# Designing an antibody against a BppU N-terminal domain-containing protein

Our target is a BppU N-terminal domain-containing protein, represented by this sequence: MDEVQLTKGDSLNFIFEIEETKQDLESCFFTCVKNKGDTNYAFIKSLNNGIKKVKTTGNSVIYSVRVAPEDTKNLDGTEYFAELKIKIDNDVFTPFQIILKFIDSIYKGVV

Our starting antibody Fv, with its heavy and light chains each numbered sequentially, is: VH: QVQLVESGAEVKKPGSSVKVSCKASGGDFPYLDFSWVRQAPGRGLEWMGRFNVFTGTTNYAQNFPGRVTITADKSTSTVYMELRSLTSDDTAVYYCARVLANNTLDVWGQGTMVTVSS VL: AIRMTQSPSTLSASVGDRVTITCRASQTIEDNLAWYQQKPGKAPKLLIYDADTLRSGVPSRFSGSGSGTEFTLTISSLQPDDFATYYCQQGYDEDPVTFGQGTRLEIK

In silico complex, binder last:
């Protein structure tokens, strides 16, 4: 499982590509939990709420995911688990899972 | 194929509330995303808000401050829109719709007429 | 909120005519624009999304174009079934969804 280090309150932006289709995803979610198996999210992103369709090219569709400062600035832990889950037709996939390692911001004021 | 069926027409008095239902079929309800849109007689379309069933996330239009609540019942595959403190300006047809990427509304309910009169 | 302005408000045309309806956004919405058709007493029906993508089952005489702030819906050869009201809709980012005020297409 890949690891990504972030400062609490920073932005994170990434993209993913669904190949061999021009069809939109029915849904997708980027979920972050403190402990594996939790049913309460530290934060979650979904289509039109942090996940955006960017473009369709050839036989693929590209989406972007934005984790905003407010999603992470008040987290009380240092190691979190996140995954991208997508739904196409009747199928559900988990293209990747990552560990988010958060460090505290040195500046504690409002930016 | 997703289909949306709304509750029947309602007649309400000013100051009361209305709760319109939208039952979904033909899809996987926990993965659906919904918007509510209304249309006053002879007028255009006005977005009211959206609700994602899986995340519970809501977004409300600013022109209904504190008056709209959108909820869901997964056991009945039904989304609800409650509009409070009704006035005659709220007389309209209320539509639910399924939301896809870029807020595209691809499937619509048949509409619920709500009439507010004294 | 992003304001959407359609023109014209009413359009009179004959069967077989080529018609164009325009939609202008108050700021860039990239290609995040949809077109809907509505007939009296019926719910709106999605025609075009992402500015230029035709929904499956919509006749090929309908087309969309534009990006940024200027968009058009074109019907290449008007049919009797096309007399209706048309709405554009922006879905840009996480901002509130807004619709144009509508264009009523009437038989001449």
């Amino acid at each position: 499982m890949d690891e990504v280090q972030l400062t609490k309150g920073d932005s994170l932006n990434f993209i993913f590509e669904i190949e061999e289709t021009k069809q939109d995803l029915e849904s997708c979610f980027f979920t972050c939990v403190k402990n594996k198996g939790d049913t309460n999210y530290a934060f979650i992103k979904s289509l039109n709420n942090g996940i955006k369709k960017v473009k369709t090219t050839g036989n693929s569709v590209i989406y972007s995911v934005r984790v905003a400062p407010e999603d992470t600035k008040n987290l009380d832990g240092t190691e979190y688990f996140a995954e991208l889950k997508i739904k196409i037709d009747n199928d559900v996939f988990t293209p990747f899972q990552i560990i988010l390692k958060f460090i505290d911001s040195i500046y504690k004021g409002v930016v | 194929q997703v289909q949306l069926v709304e509750s029947g027409a309602e007649v309400k008095k000013p100051g009361s509330s209305v709760k319109v239902s939208c039952k979904a079929s033909g899809g996987d309800f926990p993965y659906l995303d919904f918007s509510w849109v209304r249309q006053a007689p002879g007028r255009g379309l006005e977005w009211m808000g959206r609700f994602n069933v899986f995340t519970g996330t809501t977004n409300y239009a600013q022109n209904f401050p504190g008056r709209v609540t959108i909820t869901a019942d997964k056991s009945t595959s039904t989304v609800y829109m409650e509009l409070r403190s009704l006035t005659s300006d709220d007389t309209a047809v209320y539509y639910c719709a399924r939301v896809l990427a870029n807020n595209t509304l691809d499937v619509w309910g048949q509409g619920t007429m709500v009439t507010v009169s004294s | 909120a992003i304001r959407m302005t359609q023109s014209p408000s009413t359009l009179s045309a004959s069967v077989g005519d080529r018609v164009t309806i325009t939609c202008r956004a108050s700021q860039t919405i990239e290609d995040n624009l949809a077109w809907y058709q509505q007939k009296p007493g019926k719910a709106p029906k999605l025609l075009i999304y992402d500015a230029d993508t035709l929904r499956s089952g919509v006749p090929s005489r309908f087309s969309g174009s534009g990006s940024g702030t200027e968009f058009t819906l074109t019907i290449s050869s008007l049919q009797p079934d096309d007399f209706a009201t048309y709405y554009c809709q922006q879905g840009y980012d996480e901002d509130p969804v807004t619709f144009g005020q509508g264009t009523r297409l009437e038989i001449k």

Every structure here is a prediction, and every verdict on binding is computed from those structures rather than measured.

## 1. Heavy 59 and light 50

We begin with heavy asparagine 59 to arginine and light aspartate 50 to alanine. The asparagine grazes target Asn49, while the aspartate forms a salt bridge with target Lys53 and sits near target Asp24, a like charge.

It would seem that this pair leaves predicted affinity far lower, so the starting design remains the current lead. The arginine finds no lasting partner, the salt bridge goes, and heavy Ala101 and light Asn32 let go of target Lys53 and Lys52, respectively. Losing hold of those lysines is the likely cost, though we can't separate the mutations.

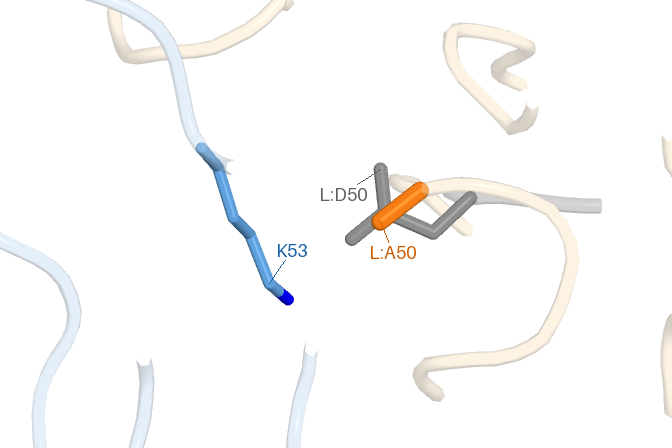
Light aspartate 50 to alanine beside target Lys53, with the old side chain in gray, the new in orange and the target in blue. The close-ups each come from a single predicted structure, whose polar contacts are dashed; a bond that most other predictions lack is treated as absent in the text.

## 2. Heavy 104

Now take heavy threonine 104 to arginine, in CDR-H3. The threonine has no regular contact with the target.

The binder's predicted grip tightens, and this variant becomes the current lead. The arginine forms a salt bridge with target Asp24, and heavy Asn102 gains a hydrogen bond to target Lys52. Reaching that loop aspartate with a long, positive side chain apparently outweighs any repulsion from nearby target Lys53.

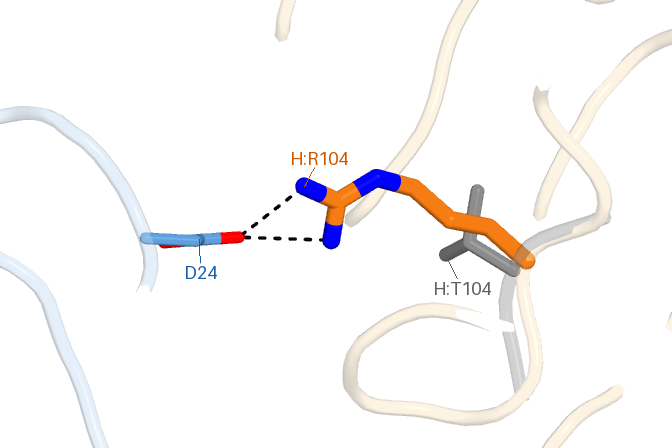
Heavy threonine 104 to arginine, with target Asp24.

## 3. Heavy 103

Next door, we have heavy asparagine 103 to glutamine. The asparagine rests against target Asn48 and hydrogen-bonds to it through the backbone.

The binder bearing glutamine is predicted to stick about as well as the current lead, so we keep asparagine. Both contacts survive, and light Glu94 also settles against target Asn48. A backbone bond presumably cares little about one extra side-chain methylene.

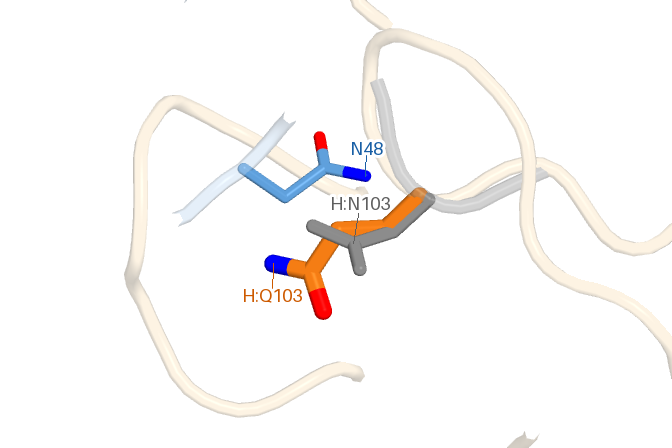
Heavy asparagine 103 to glutamine, with target Asn48.

## 4. Heavy 31 and 101

This variant pairs heavy tyrosine 31 to phenylalanine with heavy alanine 101 to aspartate. The tyrosine, in CDR-H1, lies on target Phe29 and Lys87, and the alanine on target Lys53.

Against the target, the pair makes for a far worse predicted binder, and we drop it. The model can't place the antibody reliably, so we have no contacts to tell us whether the missing hydroxyl or the new charge is responsible.

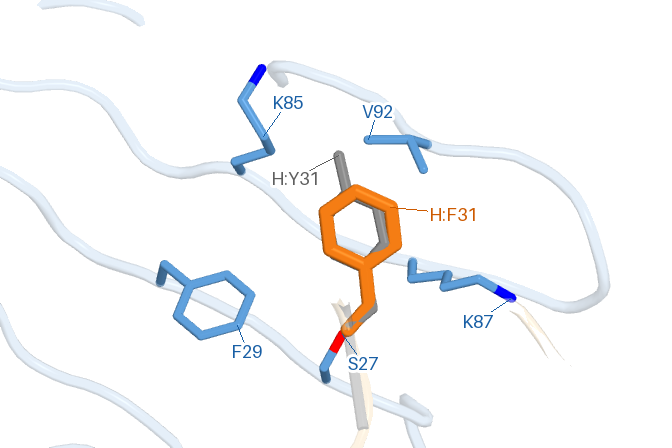
Heavy tyrosine 31 to phenylalanine, laid onto the earlier design's pose, with target Phe29, Lys87 and Val92.

## 5. Heavy 33 and 54

Consider heavy aspartate 33 to glutamate with heavy phenylalanine 54 to tyrosine. The aspartate only just reaches target Leu47 and Asn48. The phenylalanine, in CDR-H2, covers target Phe29 and Ile44.

Where does that leave us? Predicted affinity improves, and both mutations enter the current lead. The longer glutamate hydrogen-bonds to target Asn48 and Asn49, while tyrosine preserves the ring's hydrophobic packing. It's tempting to credit the new bonds, but neither mutation is tested alone here.

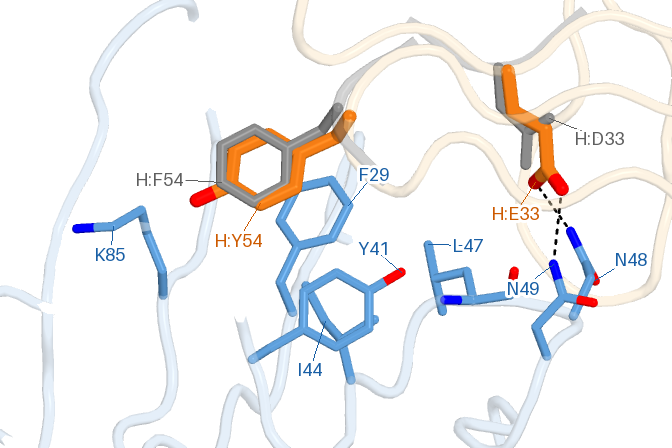
Heavy phenylalanine 54 to tyrosine and aspartate 33 to glutamate, with target Phe29, Ile44, Asn48 and Asn49.

## 6. Heavy 31 and 52

Here we have heavy tyrosine 31 to glutamate and heavy asparagine 52 to serine. The tyrosine now touches target Phe29, Lys87 and Val92, and the asparagine skims target Phe29 and Ser46.

The computed result is weaker binding, so neither stays. Glutamate keeps target Phe29 and makes a salt bridge with Lys87, but gives up Val92. Among other shifts, heavy Asp28 stops packing against that lysine. A charge pair may be a poor substitute for the ring's broad surface, although the serine could contribute too.

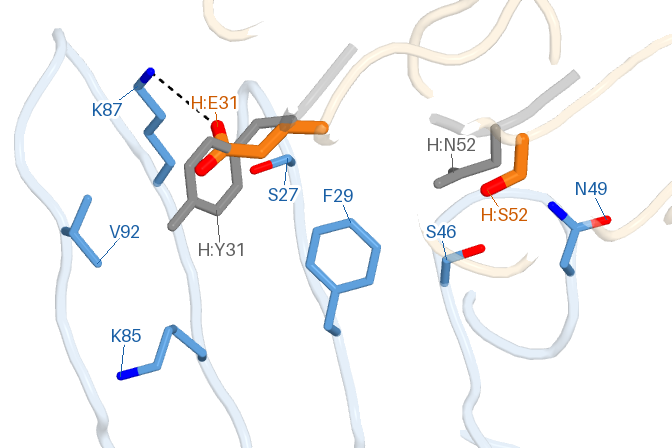
Heavy tyrosine 31 to glutamate and asparagine 52 to serine, with target Phe29, Ser46, Lys87 and Val92.

## 7. Heavy 103

We return to heavy asparagine 103 to glutamine, on the updated lead. The asparagine still has its packing and backbone bond with target Asn48.

It would seem that predicted affinity stays about where it was, and so does the current lead. Glutamine repeats both contacts, and heavy Arg50 adds packing against target Asn48. Either amide appears to serve.

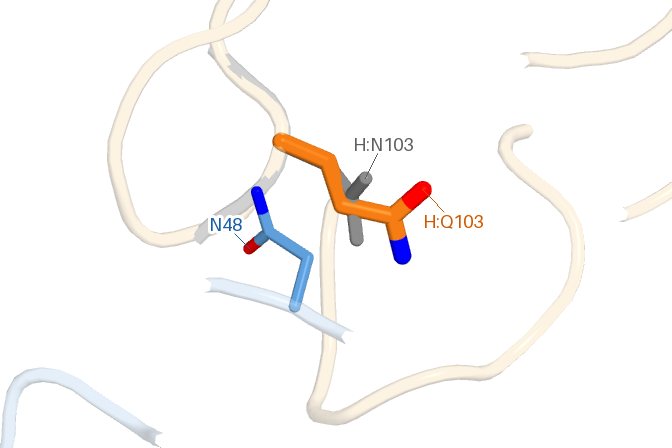
Heavy asparagine 103 to glutamine, beside target Asn48.

## 8. Heavy 31 and 54

Next come heavy tyrosine 31 to proline and heavy tyrosine 54 to phenylalanine. The first ring meets target Phe29, Lys87 and Val92, and the second meets target Phe29 and Ile44.

With these alterations the modelled grip loosens sharply, and we discard them. Heavy Phe54 keeps its partners and adds target Tyr41, although heavy Thr55 loses its bond there. Proline retains only target Phe29. Since earlier leads carry heavy Phe54, I suspect the proline more, but the reversal may cost something as well.

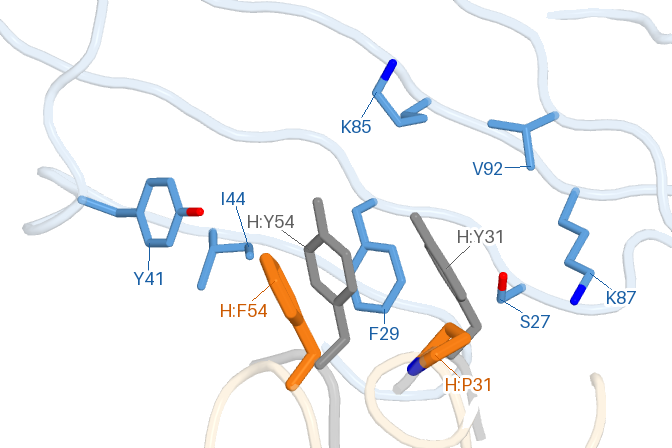
Heavy tyrosine 54 to phenylalanine and tyrosine 31 to proline, with target Phe29, Tyr41, Ile44 and Lys87.

## 9. Heavy 102 and 104

In CDR-H3, take heavy asparagine 102 to serine and heavy arginine 104 to histidine. The asparagine hydrogen-bonds to target Lys52 and, through its backbone, to target Asn48. The arginine pairs with target Asp24.

The binder bearing both is predicted to stick far worse than the current lead, which stands. No dependable pose emerges. Histidine is shorter and mostly neutral, so a lost salt bridge is plausible, but that is inference from chemistry alone.

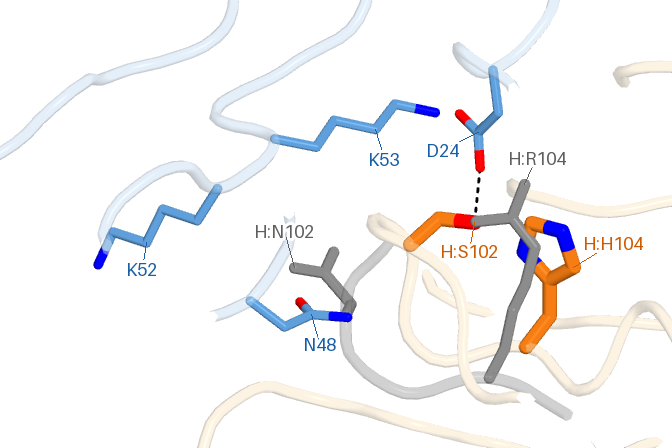
Heavy asparagine 102 to serine and arginine 104 to histidine, with target Asp24, Asn48, Lys52 and Lys53.

## 10. Heavy 55

Now consider heavy threonine 55 to serine. This threonine leans on target Phe29 and Ile44, and its backbone bonds to target Tyr41.

Against the target, serine makes for an essentially unchanged predicted binder, and we keep threonine. The backbone bond and the contact with target Ile44 persist, while both this residue and heavy Tyr31 come off target Phe29. The methyl group seems dispensable.

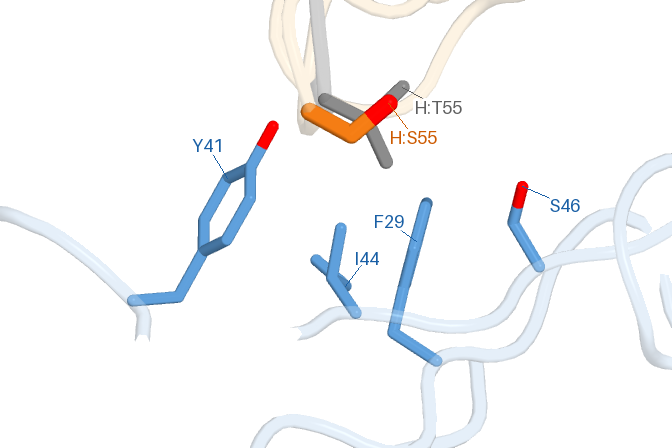
Heavy threonine 55 to serine, with target Phe29, Tyr41 and Ile44.

## 11. Heavy 33 and 99

This variant combines heavy glutamate 33 to aspartate with heavy valine 99 to isoleucine. The glutamate bonds to target Asn48 and Asn49, and the valine brushes target Asn48.

As for its status, predicted affinity is roughly retained, and the current lead carries on. Aspartate loses both bonds, and isoleucine adds nothing new. So be cautious about variant 5: either those bonds matter less than they appear to, or isoleucine compensates in a way the contacts don't show.

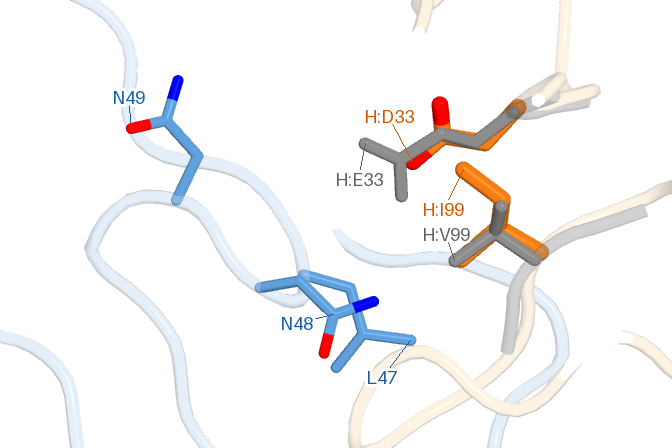
Heavy glutamate 33 to aspartate and valine 99 to isoleucine, with target Leu47, Asn48 and Asn49.

## 12. Heavy 31 and 52

Take heavy tyrosine 31 to tryptophan with heavy asparagine 52 to aspartate. Remember, the tyrosine spans target Phe29, Lys87 and Val92, while the asparagine lightly meets target Phe29 and Ser46.

We compute much weaker binding and keep neither. Without a trustworthy pose, we can only guess why: the larger ring may not fit, or the new charge may sit poorly beside target Phe29.

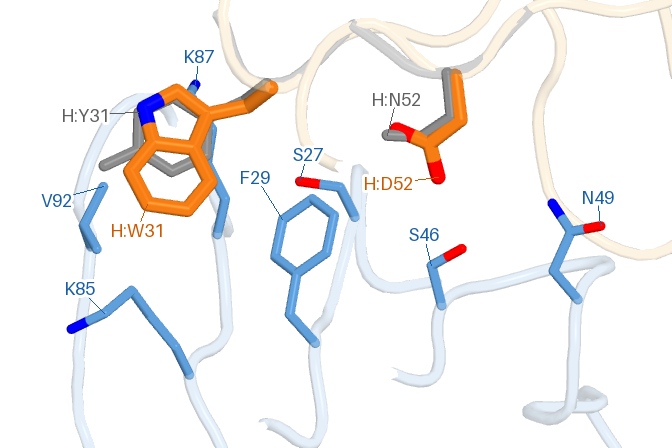
Heavy tyrosine 31 to tryptophan and asparagine 52 to aspartate, laid onto the earlier design's pose, with target Phe29, Ser46 and Lys87.

## 13. Heavy 31

Here is a single mutation, heavy tyrosine 31 to glutamine, at that same patch of target Phe29, Lys87 and Val92.

It would seem that this alone leaves predicted affinity far lower, so tyrosine stays. Glutamine touches target Phe29 and hydrogen-bonds to Ser27, but leaves Lys87 and Val92. Heavy Asp28 also slips off target Lys87, and heavy Asn102 and light Asn32 lose their bonds to target Lys52. The tyrosine may therefore help seat the wider interface.

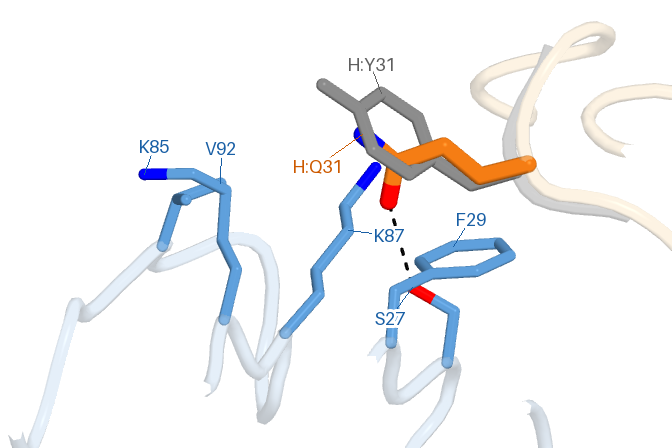
Heavy tyrosine 31 to glutamine, with target Ser27, Phe29, Lys87 and Val92.

## 14. Heavy 32 and 57

Next are heavy leucine 32 to tyrosine and heavy threonine 57 to isoleucine. The leucine has no consistent target partner, and the threonine grazes target Asn49.

So altered, the binder has a tighter predicted grip and becomes the current lead. Yet the tyrosine only skims target Glu26 and Lys87, and the isoleucine only skims target Tyr41, Ile44 and Asn49. Heavy Tyr31 even loses target Phe29, and heavy Asn102 loses target Lys52. The contacts don't explain this gain, though better support of the antibody's loops is one possibility.

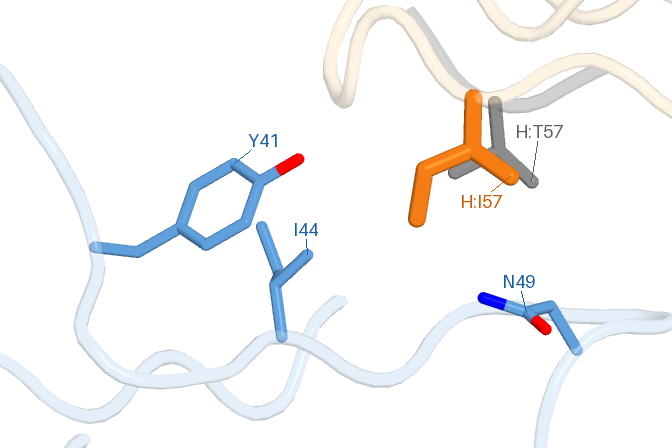
Heavy threonine 57 to isoleucine, with target Tyr41, Ile44 and Asn49.

## 15. Heavy 54 and light 30

Now we have heavy tyrosine 54 to methionine and light glutamate 30 to phenylalanine. The tyrosine covers target Phe29 and Ile44, and the glutamate just reaches target Lys52.

This variant is expected to stick worse than the current lead, so we set it aside. Methionine keeps target Phe29 but misses Ile44, and the new phenylalanine finds no stable partner. A flexible chain probably covers this patch less well than a ring, though the light mutation may share the blame.

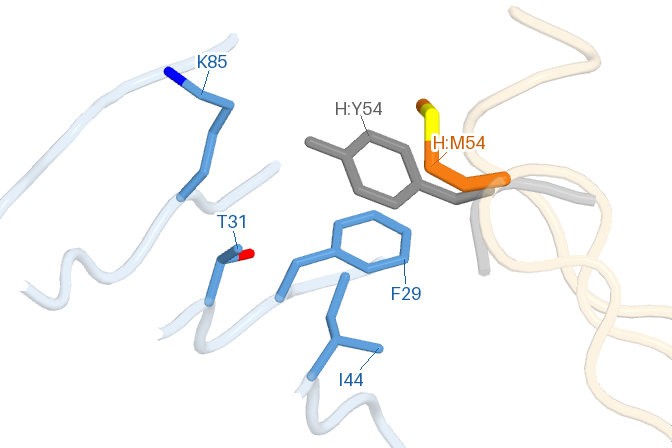
Heavy tyrosine 54 to methionine, with target Phe29 and Ile44.

## 16. Heavy 32 and 100

Consider heavy tyrosine 32 to phenylalanine with heavy leucine 100 to phenylalanine. The tyrosine brushes target Glu26 and Lys87. The leucine rests on target Glu26, with a backbone bond to target Asn48.

Against the target, these make for much the same predicted binder, and the current lead holds. Heavy Phe100 keeps both contacts, while heavy Phe32 has none that persist. Heavy Tyr31 trades its backbone bond with target Ser27 for packing against Phe29. Apparently the hydroxyl is optional and heavy position 100 has room to spare.

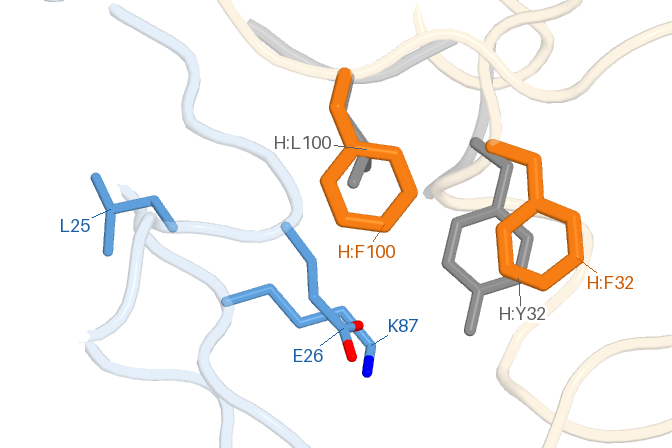
Heavy leucine 100 to phenylalanine and tyrosine 32 to phenylalanine, with target Leu25, Glu26 and Lys87.

## 17. Heavy 54 and 98

This variant joins heavy tyrosine 54 to histidine with heavy arginine 98 to proline. The tyrosine sits on target Phe29 and Ile44, and the arginine makes slight contact with target Glu26.

Its status is diminished predicted affinity, so neither mutation goes forward. Histidine, like methionine, holds target Phe29 without Ile44. Proline doesn't engage the target, and heavy Leu100 comes off target Glu26. The smaller ring, a reshaped CDR-H3, or both could be the cause.

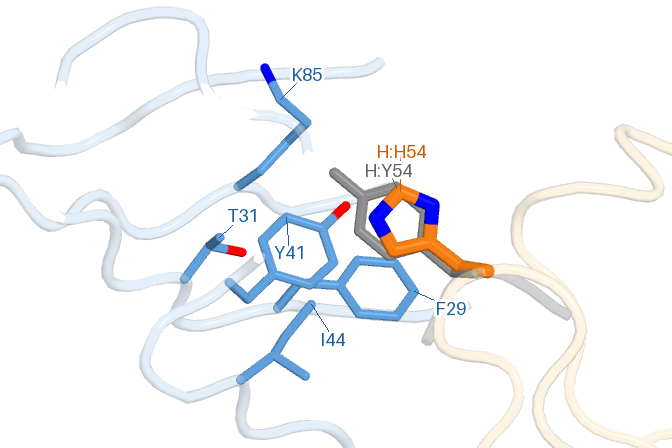
Heavy tyrosine 54 to histidine, with target Phe29, Tyr41 and Ile44.

## What this target wants

Our best design is variant 14, predicted to bind far better than the start. Its mutations are all in the heavy chain: leucine 32 to tyrosine, aspartate 33 to glutamate, phenylalanine 54 to tyrosine, threonine 57 to isoleucine and threonine 104 to arginine.

Here is its sequence: VH: QVQLVESGAEVKKPGSSVKVSCKASGGDFPYYEFSWVRQAPGRGLEWMGRFNVYTGITNYAQNFPGRVTITADKSTSTVYMELRSLTSDDTAVYYCARVLANNRLDVWGQGTMVTVSS VL: AIRMTQSPSTLSASVGDRVTITCRASQTIEDNLAWYQQKPGKAPKLLIYDADTLRSGVPSRFSGSGSGTEFTLTISSLQPDDFATYYCQQGYDEDPVTFGQGTRLEIK

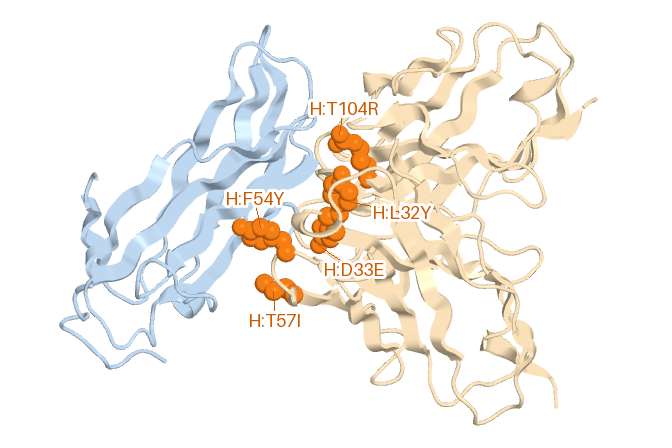
The whole final complex, with the target pale blue, the binder pale orange and side chains that differ from the start as orange spheres.

So what should you take away? On the target's strands, the predictions favor tyrosine at heavy 31, against target Lys87 and Val92, and a six-membered aromatic ring at heavy 54, spanning target Phe29 and Ile44. They also favor complementary charges: heavy Arg104 for target Asp24, the only gain traced to a single mutation, and probably light Asp50 for target Lys53.

Target Asn48 is held by the backbone of heavy 100, 102 and 103, where loop shape seems to matter more than the exact side chain, at least at 100 and 103. An aromatic at heavy 32 with isoleucine at heavy 57 is favored as a pair, while heavy 55 accepts serine and heavy 33 appears to accept either acid.

Finally, the predictions argue against stripping those charges, against putting methionine or histidine at heavy 54, and, most clearly, against replacing heavy Tyr31.